The target was a leucine-rich repeat domain-containing protein from Nitrospinota.

Target sequence: MKKQFNDQPVETLVQQCLSREGKVLDLHLKYIGDEGVEYLAQNPDLDGVEELNLERNNITDRGARALADSPVLNRLKVLILQRNSIGDAGIISLARSPLASRLTHLDLWKNDIGPDGAKAIAESIQLVNLQRLDLAQNHIGNEGAQALAESSTLSALNYMDLFGNGMGEEAIKAIKESEAFKNVPNMILE

Starting minibinder: DKEVYLTSDNIYFLAKFAGFKPKSLKAGKISKSELKKNIEKLIEISEDGEFYDEIEEFIKILKQ

Structure prediction before any mutation:
Amino acid sequence: MKKQFNDQPVETLVQQCLSREGKVLDLHLKYIGDEGVEYLAQNPDLDGVEELNLERNNITDRGARALADSPVLNRLKVLILQRNSIGDAGIISLARSPLASRLTHLDLWKNDIGPDGAKAIAESIQLVNLQRLDLAQNHIGNEGAQALAESSTLSALNYMDLFGNGMGEEAIKAIKESEAFKNVPNMILE
Amino acid sequence: DKEVYLTSDNIYFLAKFAGFKPKSLKAGKISKSELKKNIEKLIEISEDGEFYDEIEEFIKILKQ
């Protein structure tokens, strides 16, 4: 099986991969980088996009900030950012952005998010519609887990994945017993 | 049917994407035939090389 690579400009990829009458843009494994994301964030042709898949695109905090500041992505509900290199600064930008207020699904599996990023998510007054949060295999630790356990704003969640975040038994218990999450039916904590 | 060892990350990945239904996400043994079935499922669903690195890892484990 050969490894995926991409040698096409992001402008061409948008034309090829935008589907469902402009509602879905799937660019997984296209390796567009932060510069490609900055182009997407400003492209008026994407104003109808509801689902954006940027899995494994070499995205860092810079690209995440471009998404957070986008004047175009006003209908986005599903954001898939798994297998990138987004850290705390990038997620803080996203969690505070107007874009976050419309998200129902945020997939951040295998990024570089630590305790401060988890805290920003936990305290976000924008992520009020978020139904599914995947933070598996990041670095949130006990401190990040405690911040999540104290959240009062993640009230719409029905799924949360925190597998592989270096959380100890006390931190896991705090999440399970928290007012925010004690009734969430689908949690993966270890 | 010989067995091989999977890390908890391996088990998690198979559960997440291949439909594997483990009793827990802790590291443990799996039969080679069951691992092969899960590899075939990953290949079936892997468009554009989506899971290339993971499939290569599992194939190396299968050959042990």

Nothing here was measured: the structures were computed, and every statement about binding is a prediction drawn from them.

The first variant was Asp53Glu, in the binder's third helix, where the aspartate formed salt bridges with the target's Lys3 and Arg56. The predicted effect was neutral, and the starting design remained the baseline. The longer glutamate kept only the Arg56 bridge, suggesting that the Lys3 pairing mattered little.

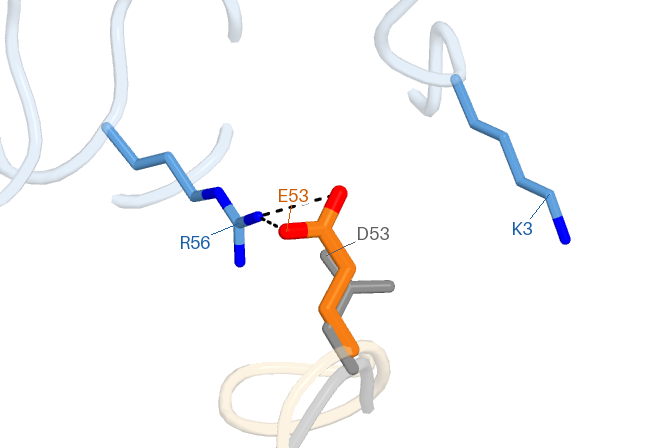
Asp53Glu beside target Lys3 and Arg56, with the old side chain gray, the new one orange and target residues blue. The close-ups each come from a single predicted structure, whose polar contacts are dashed; only those that persist from model to model count as bonds in the text.

Tyr12Leu replaced a first-helix ring that rested against the target's Ala136, Asp161 and Phe163 and hydrogen-bonded to Asp161. This variant was expected to be a far weaker binder, and it could not be placed reliably on the target. Leucine lacks both the flat ring and the hydroxyl, and either loss could have been responsible.

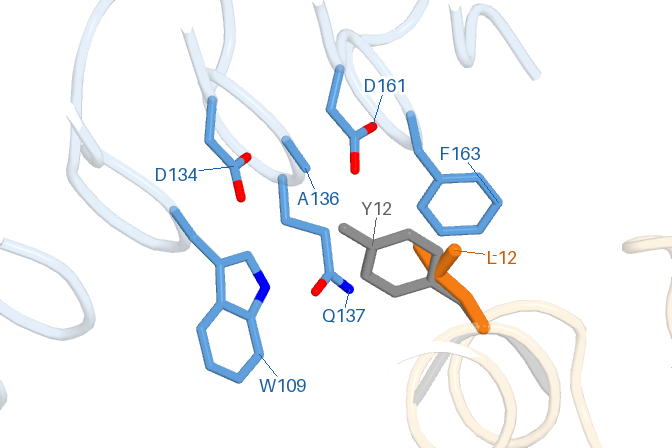
Tyr12Leu overlaid on the baseline pose, with target Trp109, Asp134, Ala136, Gln137, Asp161 and Phe163.

Asp53Leu removed the charge that paired with the target's Lys3 and Arg56. Predicted binding was essentially unchanged. Leucine only grazed Arg56, so both bridges appeared dispensable in this background.

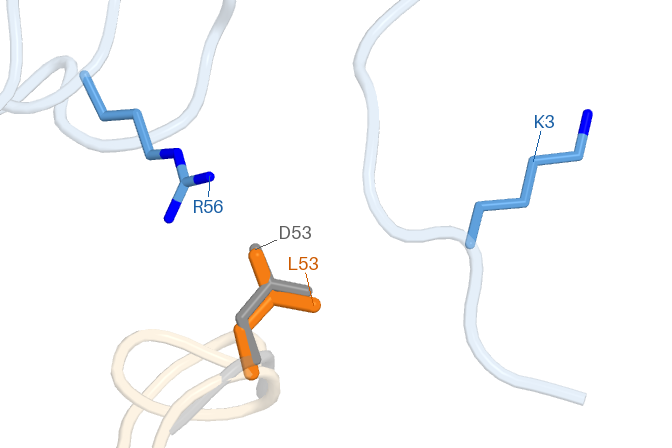
Asp53Leu with target Lys3 and Arg56.

In the first helix, Lys16Glu reversed the charge of a side chain that lay along the target's Trp109 and formed a salt bridge with Asp134. The predicted effect was strongly negative, with no dependable binding pose. Glutamate probably turned an attraction to Asp134 into a repulsion.

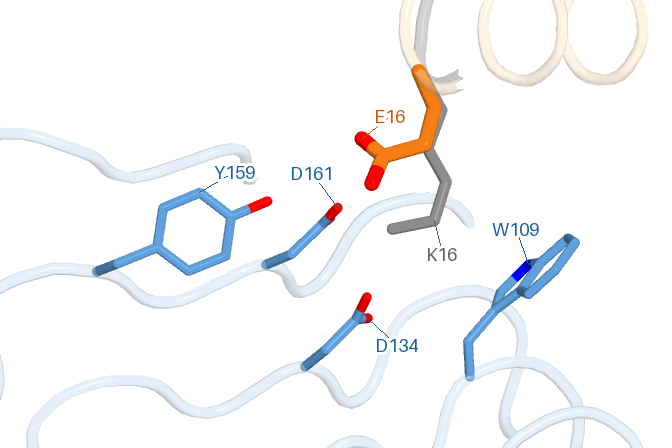
Lys16Glu overlaid on the baseline pose, with target Trp109, Asp134, Tyr159 and Asp161.

Ile43Glu changed a second-helix residue that just brushed the target's Met1. The variant was expected to be a stronger binder and became the baseline. Glu43 made no persistent contact with the target, although the binder's Tyr12 now also leaned on target Trp109. Any benefit was presumably indirect, and the contacts did not establish its cause.

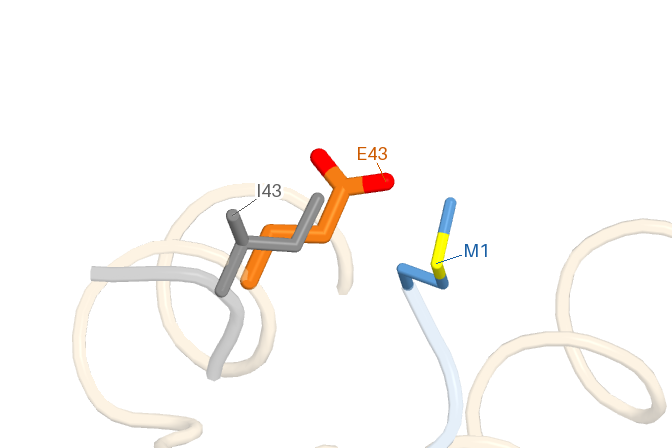
Ile43Glu with target Met1.

Asp53Asn put an amide in place of the carboxylate, which in this baseline bridged to the target's Lys2 and Arg56. A much weaker binder was predicted. Asparagine hardly reached Arg56, but lost charge alone was a poor explanation, since leucine had been tolerated. The Glu43 background may have mattered, though the contacts left this unresolved.

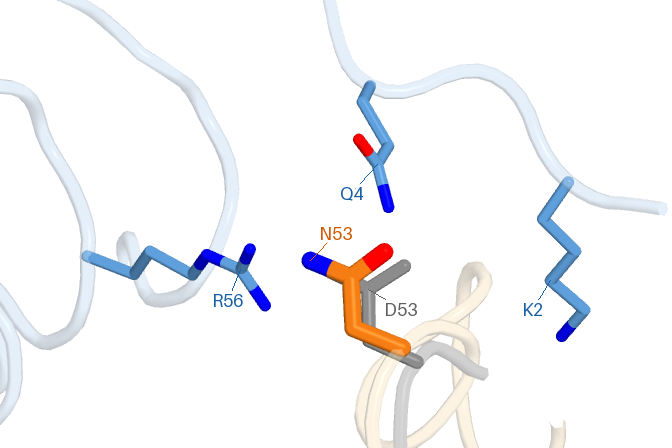
Asp53Asn with target Lys2, Gln4 and Arg56.

Glu50Met altered a loop residue that lay against the target's Leu29, sat near the similarly charged Glu55 and hydrogen-bonded through its backbone to Arg83. The predicted effect was negligible, and the baseline stood. Methionine kept the Leu29 and Arg83 contacts, while the binder's Asp48 gained a hydrogen bond to target His28 and its Ile55 settled against Met1. Relieving the repulsion was apparently not enough to help.

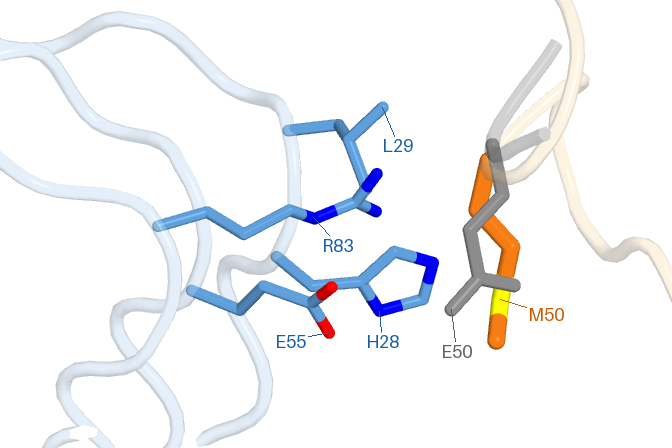
Glu50Met with target His28, Leu29, Glu55 and Arg83.

Glu54Arg reversed the charge of a third-helix residue that formed a salt bridge with the target's Arg83. The expectation was for a far weaker binder, and no convincing pose emerged. Arginine would have faced the target's Arg83 and nearby Lys110, making repulsion a likely cause.

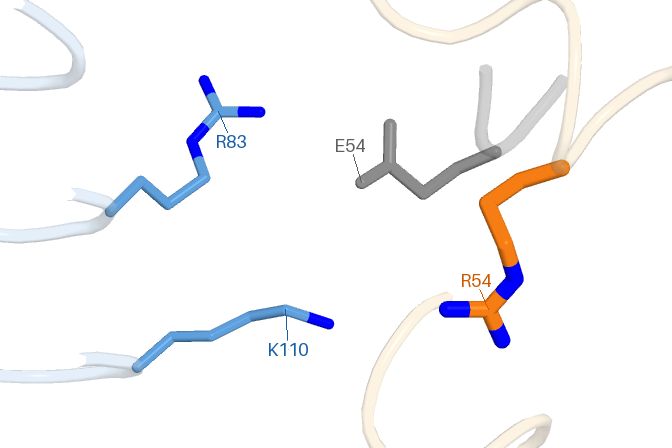
Glu54Arg with target Arg83 and Lys110.

Lys16Met offered an uncharged chain of similar length where lysine had engaged the target's Trp109 and Asp134. Here the predicted effect was sharply negative, and the binder's placement was uncertain. Methionine could in principle have covered the tryptophan, so this result and the glutamate one together pointed to a need for the positive charge.

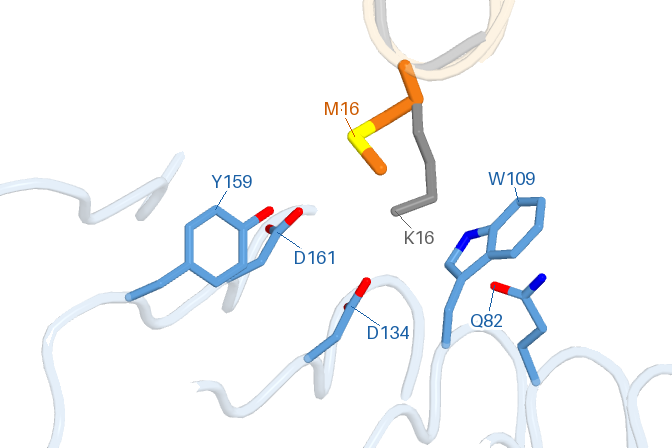
Lys16Met overlaid on the baseline pose, with target Gln82, Trp109, Asp134, Tyr159 and Asp161.

Leu25Val shortened a loop side chain that nestled against the target's Phe163. It was expected to make a much weaker binder. Valine still touched Phe163, and the binder's Ile55 gained contact with Met1, so the contacts did not account for the drop. A shorter, beta-branched residue may have fitted less snugly or disturbed the loop.

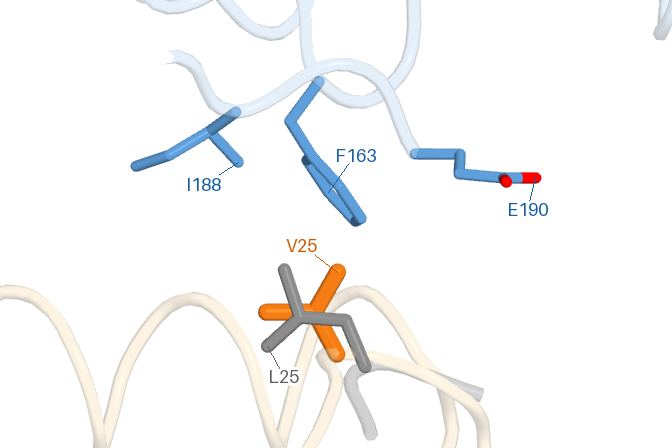
Leu25Val with target Phe163, Ile188 and Glu190.

With Phe17Ile, an aliphatic side chain replaced a first-helix ring lying on the target's Trp109. Predicted binding held steady, and the baseline was kept. Isoleucine still met Trp109, suggesting that a hydrophobic surface sufficed. Elsewhere, the binder's Glu47 and the backbone of its Glu50 gained hydrogen bonds to target His28 and Arg56, respectively, perhaps offsetting the loss of the Asp53–Arg56 and Glu54–Arg83 bridges.

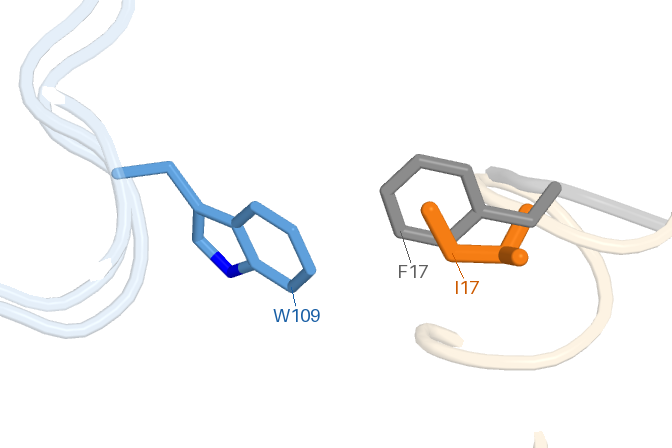
Phe17Ile with target Trp109.

Tyr52Asp replaced a third-helix ring that, in this baseline, only skimmed the target's Lys2. The predicted effect was negative. The binder shifted, bringing Asp52 against target Leu29 and into a salt bridge with Arg83. Its Phe51 met target Phe5 and Tyr31, while its Glu50 moved away from Glu55, lost the backbone bond to Arg83 and paired with Lys30. These new contacts seemingly did not make up for the original arrangement.

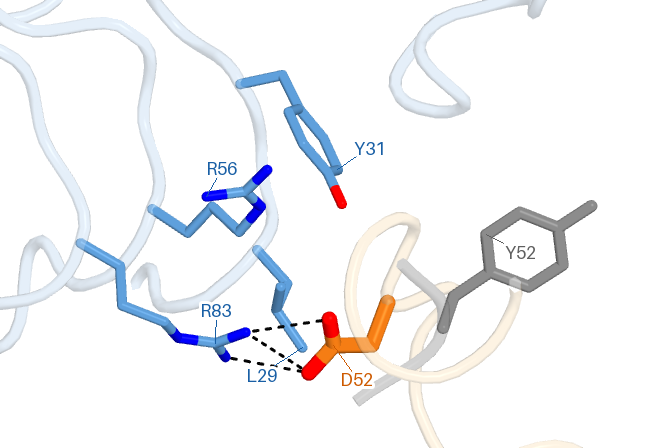
Tyr52Asp with the old binder overlaid on the new pose, showing target Leu29, Tyr31, Arg56 and Arg83.

Glu50Arg reversed the charge of the loop residue that touched the target's Leu29, lay near Glu55 and bonded through its backbone to Arg83. A stronger binder was expected, and this variant became the baseline, carrying Glu43 with it. Arg50 formed a salt bridge with Glu55 and kept the backbone bond. Since methionine had been neutral, the new bridge was the likely benefit, apparently outweighing the nearby positive charge of Arg83 and the loss of the Leu29 and Tyr12–Trp109 contacts.

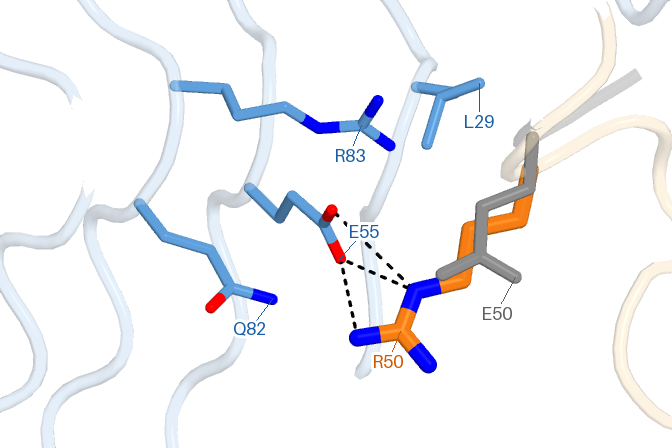
Glu50Arg with target Leu29, Glu55, Gln82 and Arg83.

Tyr52Phe removed the hydroxyl from a ring that now rested on the target's Met1, Lys2 and Lys3. No appreciable effect was predicted, and tyrosine stayed. Phenylalanine made the same contacts, which, alongside the aspartate result, suggested that the ring mattered more than its hydroxyl.

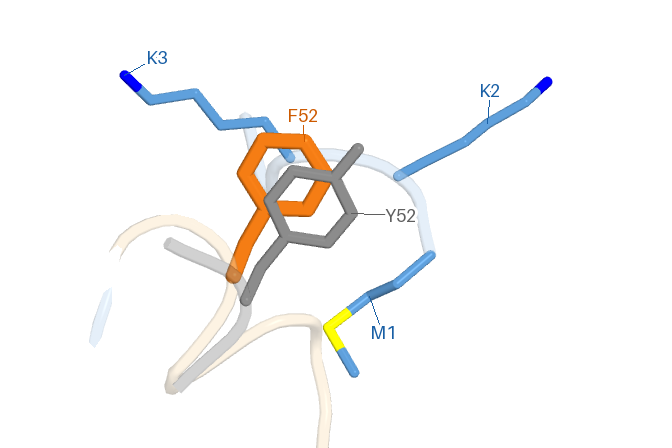
Tyr52Phe with target Met1, Lys2 and Lys3.

Phe17Arg introduced a charge where the phenyl ring met the target's Trp109. The variant was expected to be a weaker binder and was not kept. Arginine still lay against Trp109 and added a hydrogen bond to target Gln82. The binder's Glu54 also gained a bridge to Lys110, while its Tyr52 lost contact with Lys3. Given that isoleucine had been tolerated, this site probably preferred a nonpolar partner.

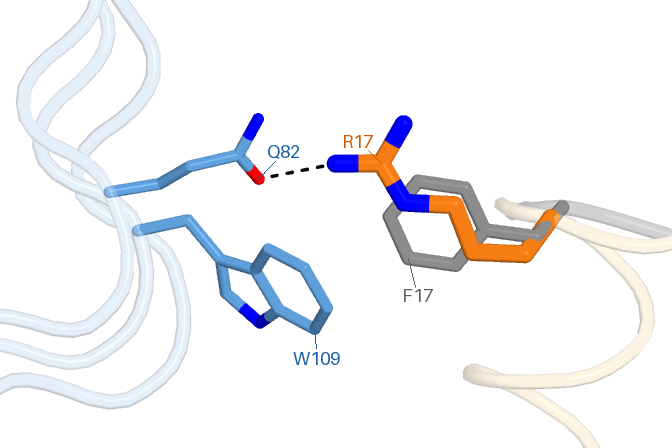
Phe17Arg with target Gln82 and Trp109.

The best design was Ile43Glu/Glu50Arg, which had a confidently modelled interface and was expected to be a far stronger binder than the starting design.

Final sequence: DKEVYLTSDNIYFLAKFAGFKPKSLKAGKISKSELKKNIEKLEEISEDGRFYDEIEEFIKILKQ

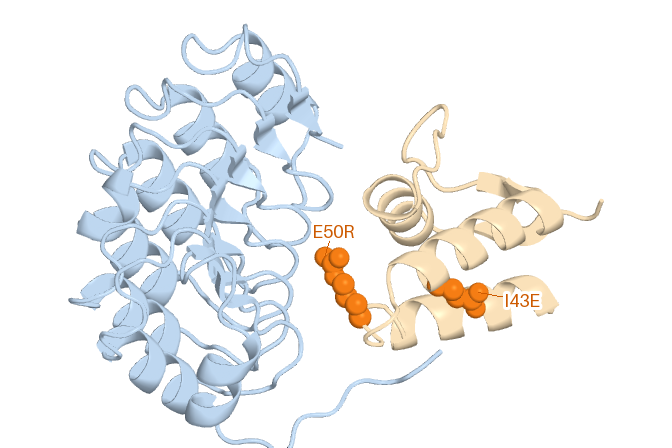
The whole final complex, with the target pale blue, the binder pale orange and the replaced side chains at positions 43 and 50 as orange spheres.

The predictions favored a binder anchored by its first helix and the following loop. That meant tyrosine at 12 against the target's Ala136, Asp161 and Phe163, positively charged lysine at 16 for Asp134, a hydrophobic residue at 17 on Trp109, and leucine at 25 on Phe163. The binder's Asp9 and Phe13 also contacted Gln137 and Trp109, respectively, but were never varied.

Across the rest of the interface, the predictions favored arginine at 50 for the target's Glu55, an aromatic ring at 52 against its first three residues, and glutamate over arginine at 54, facing Arg83. Glutamate was preferred to isoleucine at 43 despite making no steady contact, and position 53 accepted aspartate, glutamate or leucine in the starting background. The replacements to avoid were leucine at 12, an acidic or neutral residue at 16, arginine at 17 or 54, valine at 25, aspartate at 52 and, at least alongside Glu43, asparagine at 53.